Target: polymerase beta nucleotidyltransferase domain-containing protein, from Gammaproteobacteria.

Target sequence: MLAPKIQTYINRLTEKSPEITAIWLIGSRANGNAKHDSDWDLLVFGNADTYKNVENDDSLHLDEVDLLIVIDDEFSKPYGNPKTGSLKKWEWNVNSESEATYKGVKWIPDLEAEMDSMPNMGQFFEQKIKAVRVY

Starting minibinder sequence: SAAEEIREFARSEGLSEEEADRFVDALKEAGVLDPEGKGVFQVYQDFDLDDSEIEEMIRFKLAKFKKILKQQ

All structures and binding outcomes here are computed predictions, not measurements.

## Step 1: Met57 and Phe60

The pair p.Met57Leu and p.Phe60Gln is predicted to make a worse binder. In binder helix 3, Met57 rests on target Trp107 and Phe124, and Phe60 covers target Trp107, Pro109, Leu111 and Met121. The variant cannot be placed reliably. A polar amide plausibly suits this hydrophobic patch less than a ring does, but the two effects are not separated. The start remains the working design.

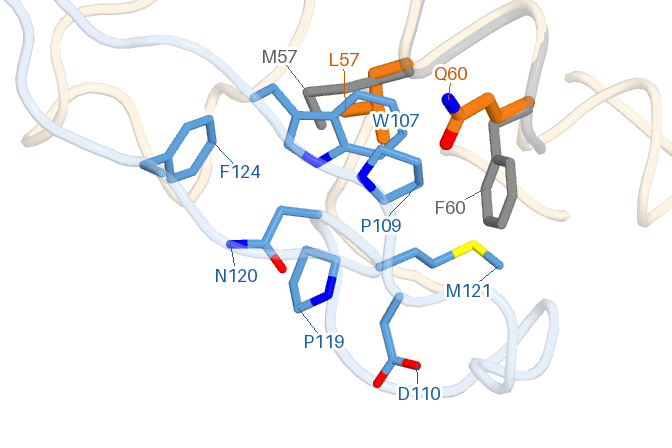
Mutations p.Met57Leu and p.Phe60Gln laid onto the earlier pose, with old side chains gray, new ones orange and target residues, including Trp107, Pro109 and Phe124, blue. Each close-up shows one of several predicted models, with close polar atoms joined by dashes; the discussion ignores those that don't recur across predictions.

## Step 2: Phe41 and Glu56

The computed binding call for p.Phe41Ser with p.Glu56Lys is a gain. Binder loop position 41 makes no lasting target contact in either form. In helix 3, Lys56 lies against target Trp107 as the glutamate did, and adds a hydrogen bond to its backbone. Elsewhere, binder Gln45 gains hydrogen bonds to target Thr84 and Trp90, and binder Asp46 a salt bridge to target Lys89, while contacts with target Met115 and Pro119 are lost. The new polar contacts may explain the gain, and both mutations enter the working design.

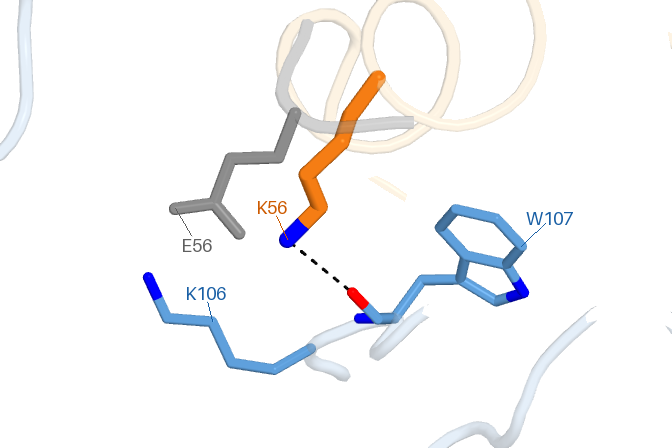
Mutation p.Glu56Lys beside target Lys106 and Trp107.

## Step 3: Asp46 and Lys64

Combining p.Asp46Leu with p.Lys64Arg is modelled as strongly unfavorable for binding, and no dependable pose emerges. Binder loop residue Asp46 pairs with target Lys89, which uncharged leucine cannot do. In helix 3, binder Lys64 hydrogen bonds to the backbone of target Leu111 and Ala113. Arginine retains its charge and donor groups, so the lost carboxylate seems the likelier cause. Neither mutation is kept.

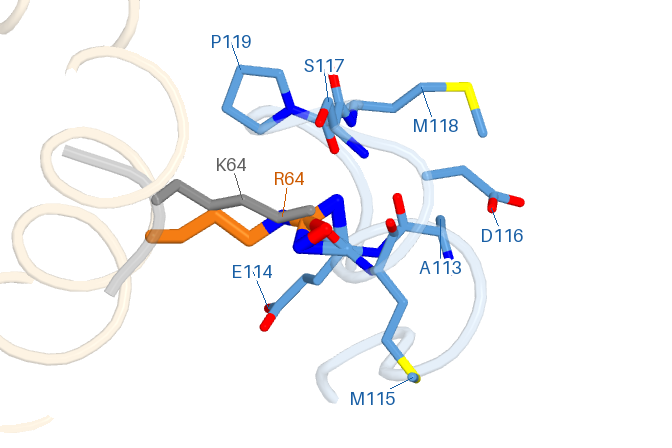
Mutation p.Lys64Arg near target Ala113, Glu114 and Met115.

## Step 4: Ala26 and Leu49

Introducing p.Ala26Asn and p.Leu49Phe is expected to raise binding. Position 26, in binder helix 2, only grazes target Met115 before and after. In the binder loop, Phe49 keeps leucine's partners, target Val105 and Phe124, and its larger ring may cover them better. Binder Ser1 also reaches target Asn81, and binder Tyr44 reaches target Asn120. The credit cannot be divided, and both mutations join the working design.

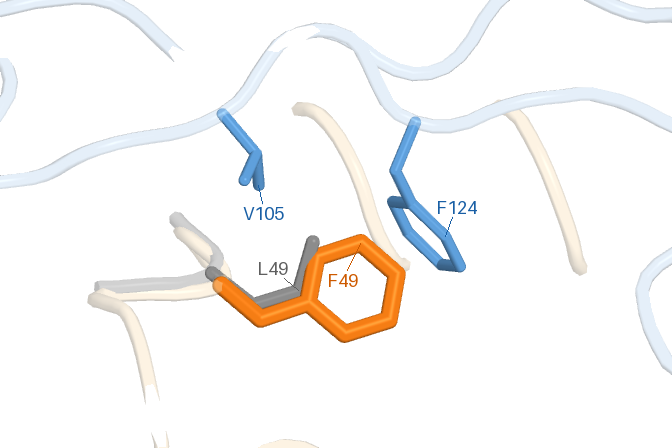
Mutation p.Leu49Phe with target Val105 and Phe124.

## Step 5: Glu53 and Phe60

Together, p.Glu53Arg and p.Phe60Met greatly weaken predicted affinity, leaving no trustworthy pose. Glu53, in binder helix 3, lies along target Lys106 and hydrogen bonds to the backbone of target Trp107. Arginine would bring a positive charge beside that lysine, while methionine at 60 takes the flat ring away from the hydrophobic patch. Either could be costly, and both are dropped.

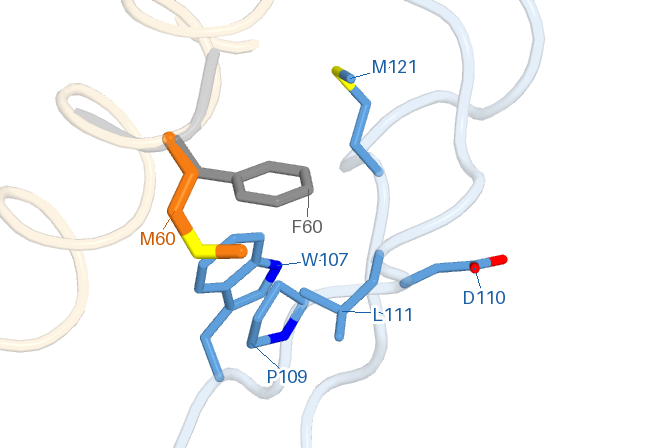
Mutation p.Phe60Met laid onto the earlier pose, near target Trp107, Pro109, Leu111 and Met121.

## Step 6: Ala2 and Asp48

With p.Ala2Ile and p.Asp48Glu, the prediction is a much worse binder. In helix 1, binder position 2 trades a backbone hydrogen bond to target Asn81 for packing. In the loop, binder Glu48 still sits against target Trp90 and Tyr102, but loses aspartate's salt bridge to target Lys83 and its hydrogen bond to the tyrosine. It also approaches target Asp41, a like charge. One extra methylene may carry the carboxylate past its partners. The working design stays as it is.

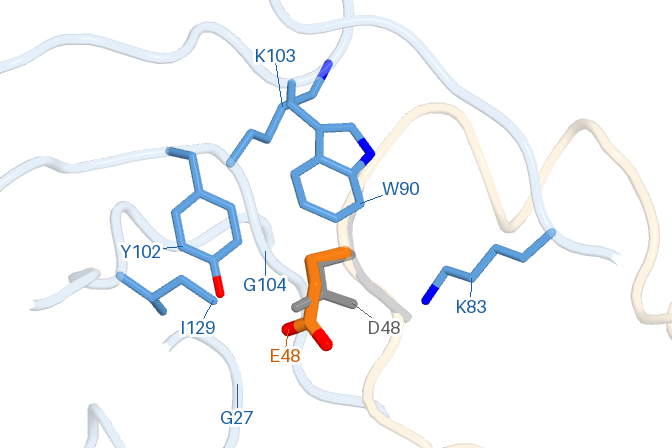
Mutation p.Asp48Glu among target Lys83, Trp90, Tyr102 and Lys103.

## Step 7: Phe47

For p.Phe47Tyr, the predicted binding call is a loss. This binder loop ring touches target Lys103, Val105 and Phe124. Tyrosine keeps the first two but exchanges Phe124 for target Gly104. The added hydroxyl may shift the ring away from its aromatic partner, and a new backbone hydrogen bond from binder Asp48 to target Val105 apparently does not compensate. Phe47 stays.

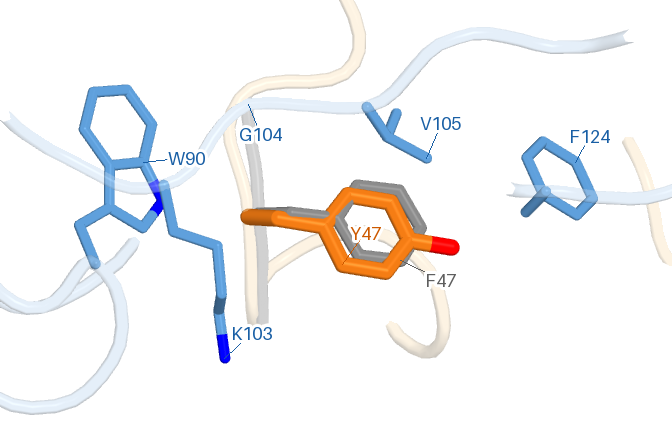
Mutation p.Phe47Tyr with target Lys103, Gly104, Val105 and Phe124.

## Step 8: Gln45

The mutation p.Gln45His is computed to be unfavorable for binding. The binder loop keeps its backbone hydrogen bond to target Trp90, but histidine merely leans on target Thr84, where glutamine forms a hydrogen bond. The rigid ring may be less able to position a polar atom there. The working design retains Gln45.

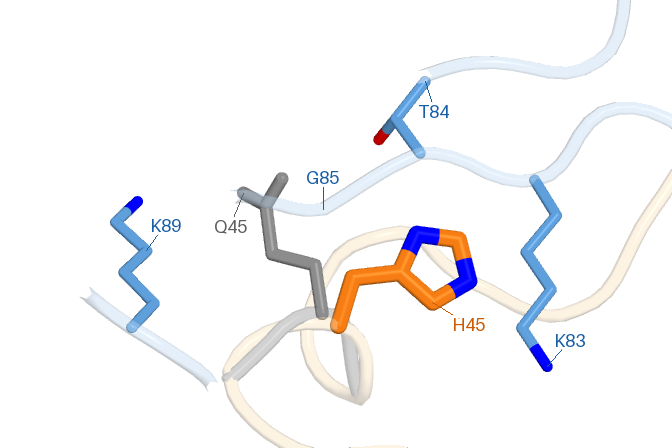
Mutation p.Gln45His near target Lys83, Thr84 and Lys89.

## Step 9: Lys38 and Glu53

Introducing p.Lys38Ile and p.Glu53Tyr is predicted to lower binding sharply. Binder loop residue Lys38 rests on target Pro82, while binder Glu53 engages target Lys106 and the Trp107 backbone. The variant's placement is too uncertain to read new contacts. A bulky neutral ring may be a poor substitute for that carboxylate, although the isoleucine could contribute. Both mutations are set aside.

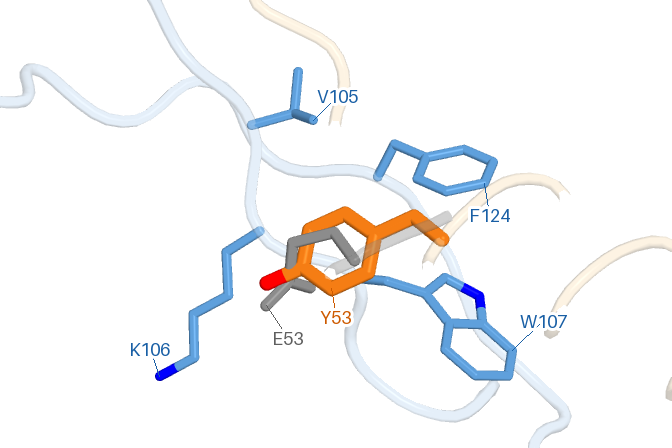
Mutation p.Glu53Tyr beside target Val105, Lys106 and Trp107.

## Step 10: Lys61

On its own, p.Lys61Ile improves modelled affinity for the target. In binder helix 3, lysine touches only target Met121, whereas isoleucine meets target Met115, Met118 and Met121. A branched hydrocarbon probably suits this methionine cluster better than a charged side chain. Binder Ala30 and Val32 gain packing on target Met118 and Pro119 respectively, and binder Lys64 gains a salt bridge to target Glu114, though contacts with target Asn120 disappear. Ile61 enters the working design.

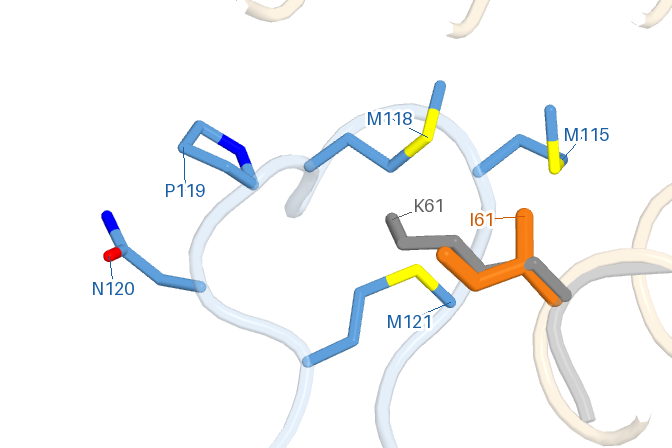
Mutation p.Lys61Ile among target Met115, Met118 and Met121.

## Step 11: Lys38 and Glu53

The pair p.Lys38Leu and p.Glu53Leu is expected to give a far worse binder. Binder Leu38 hardly reaches target Pro82. Binder Leu53 lies against target Val105, Lys106 and Trp107, but gives up glutamate's salt bridge to the lysine and its hydrogen bond to the tryptophan backbone. Packing seems not to replace those polar contacts, though position 53 is not isolated here. Neither mutation is adopted.

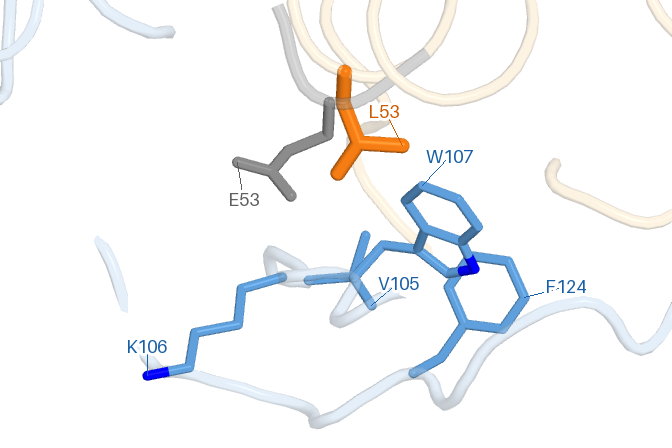
Mutation p.Glu53Leu with target Val105, Lys106 and Trp107.

## Step 12: Met57 and Ile61

The modelled binding call for p.Met57Gly with p.Ile61Met is a large loss, with no reliable pose. In binder helix 3, glycine removes the side chain that meets target Trp107 and tends to destabilize helices. Methionine at 61 remains hydrophobic but offers the target's methionine cluster a more flexible partner. Chemistry makes glycine the stronger suspect, and both are discarded.

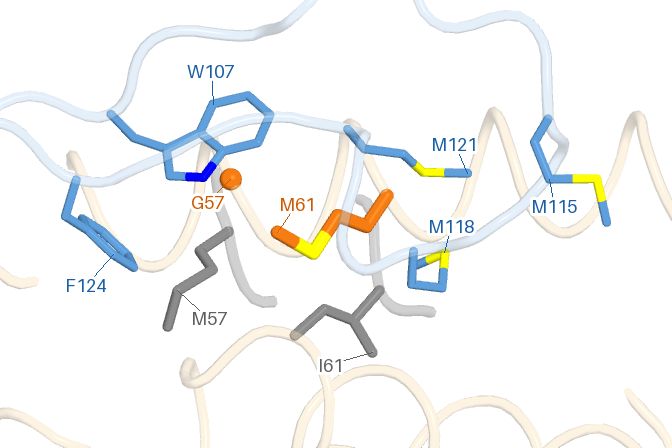
Mutations p.Met57Gly and p.Ile61Met near target Trp107, Met115, Met118 and Met121.

## Step 13: Tyr44 and Met57

Pairing p.Tyr44Phe with p.Met57Lys is predicted to be highly unfavorable for binding. Binder loop residue Tyr44 touches target Phe124, and binder Met57 touches target Trp107; the variant has no convincing placement. Phenylalanine removes only a hydroxyl, while lysine puts a charge at a hydrophobic contact, plausibly the greater disturbance. The working design is unchanged.

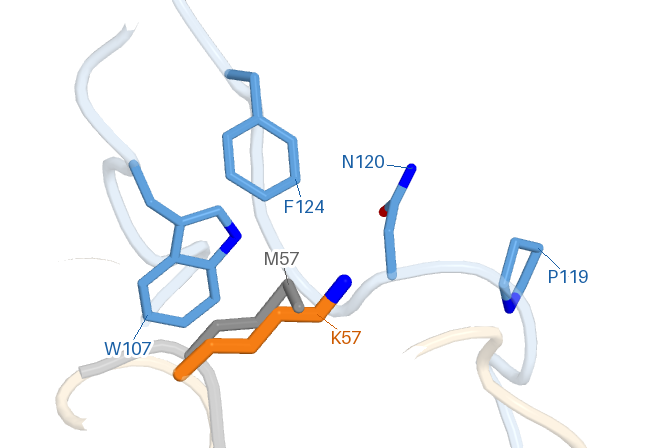
Mutation p.Met57Lys near target Trp107, Asn120 and Phe124.

## Step 14: Asp48 and Lys64

Introducing p.Asp48Glu and p.Lys64Ala lowers computed binding substantially. Binder Glu48 again loses the polar links to target Lys83 and Tyr102 and nears target Asp41. Binder Ala64 touches only target Met121, giving up the hydrogen bonds to target Leu111 and Ala113, the Glu114 salt bridge and the Met115 packing. The resemblance to step 6 strengthens the case against Glu48, but both sites lose contacts. Neither change is kept.

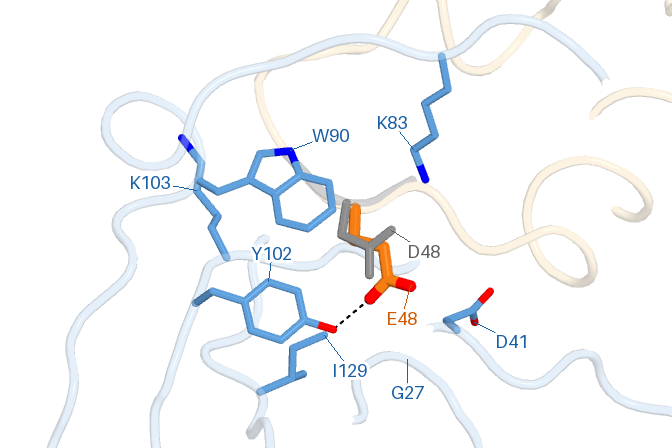
Mutation p.Asp48Glu with target Asp41, Lys83, Trp90 and Tyr102.

## Step 15: Phe60

Alone, p.Phe60Ile severely weakens predicted affinity. Binder Ile60 still contacts target Trp107 and Pro109 but no longer reaches target Leu111 or Met121. Several distant contacts also lapse, including the salt bridge from binder Asp46 to target Lys89. Hydrophobicity appears insufficient without the ring's reach, which fits the paired results in steps 1 and 5. Phe60 stays.

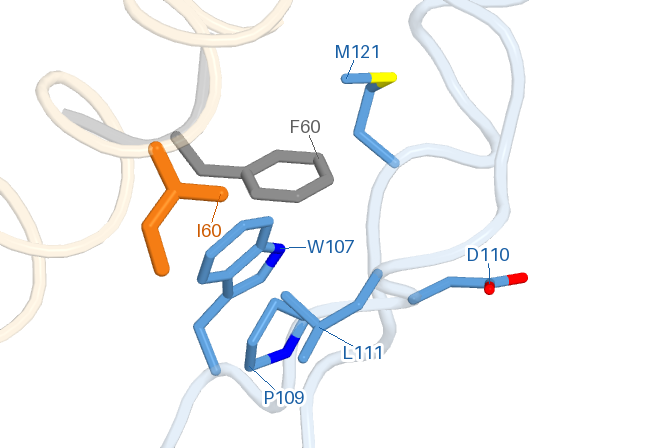
Mutation p.Phe60Ile with target Trp107, Pro109, Leu111 and Met121.

## Step 16: Lys64

By itself, p.Lys64Arg is modelled as a roughly neutral change. Binder Arg64 preserves the hydrogen bonds to the backbone of target Leu111 and Ala113 and the packing on target Met115 and Met121. The salt bridge to target Glu114 becomes a packing contact. Either long, basic side chain seems to serve, which points toward p.Asp46Leu as the problem in step 3. The working design keeps lysine.

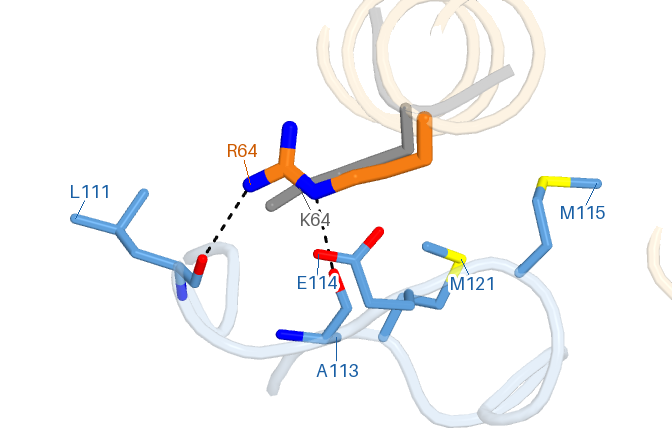
Mutation p.Lys64Arg beside target Leu111, Ala113 and Glu114.

## Step 17: Asp46

The predicted binding call for p.Asp46Asn is a large loss. Binder Asp46 has a salt bridge to target Lys89 and a backbone hydrogen bond to target Lys103. Asparagine only brushes these residues and target Trp90. Since the two side chains are nearly the same size, the charge probably helps seat this loop. Asp46 is retained.

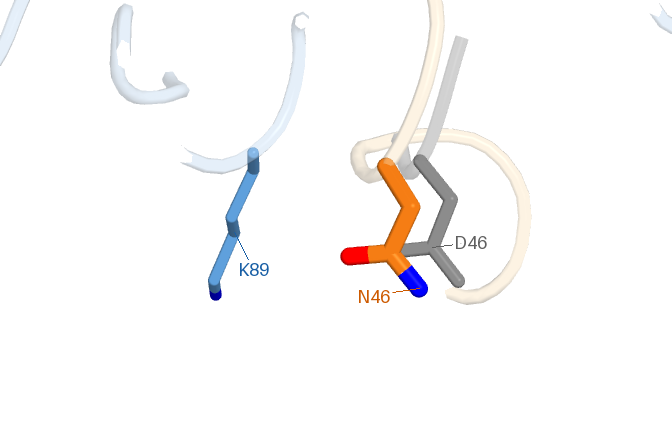
Mutation p.Asp46Asn beside target Lys89.

## Step 18: Gly39

The mutation p.Gly39Met is expected to be very unfavorable for binding. Binder Gly39 only skims target Pro82, and methionine finds no stable partner, so direct contacts do not explain so large an effect. Binder Glu5, Val32 and Lys38 lose their target contacts, suggesting that glycine permits a loop shape that methionine disturbs. The mutation is dropped.

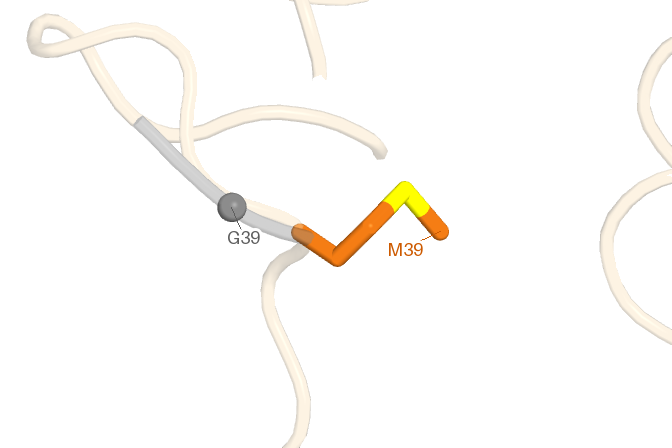
Mutation p.Gly39Met with the old binder laid onto the new pose and no target residue near enough to draw.

## The resulting design

The best design is the working design from step 10, carrying p.Ala26Asn, p.Phe41Ser, p.Leu49Phe, p.Glu56Lys and p.Lys61Ile. It is predicted to bind far better than the start, with a confidently modelled interface.

Final sequence: SAAEEIREFARSEGLSEEEADRFVDNLKEAGVLDPEGKGVSQVYQDFDFDDSEIEKMIRFILAKFKKILKQQ

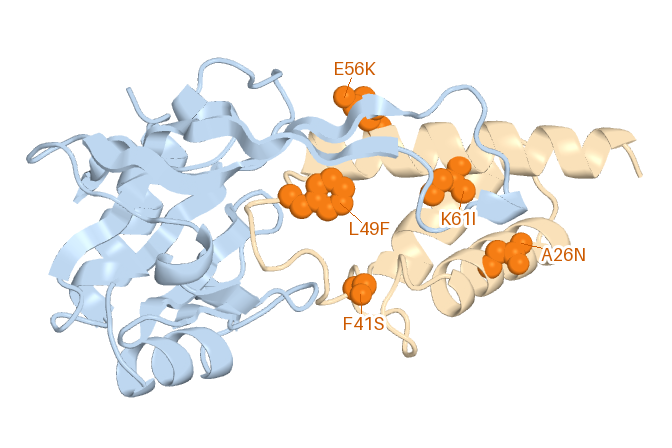
The whole final complex, with the target pale blue, the binder pale orange and side chains that differ from the start as orange spheres.

## What this target wants

The predictions favor an interface carried by the binder loop at 44 to 49 and by helix 3. In the loop, they favor aspartates at 46 and 48, facing target Lys89 and Lys83, along with glutamine at 45 and phenylalanines at 47 and 49 against target Val105 and Phe124.

In helix 3, they favor glutamate at 53 beside target Lys106, with lysine at 56 and methionine at 57 on target Trp107. Position 60 fares best as phenylalanine reaching target Leu111 and Met121, and 61 as isoleucine among the target's methionines. Either lysine or arginine suits 64. Evidence for binder positions 48, 49, 53, 56 and 57 comes only from paired mutations and is less certain.

The predictions argue against neutralizing binder Asp46, lengthening Asp48, removing the acid at 53, replacing Met57 or Phe60, and putting a bulky residue at Gly39. Conservative swaps deserve caution in the loop, where even an added hydroxyl on binder Phe47 lowers predicted binding.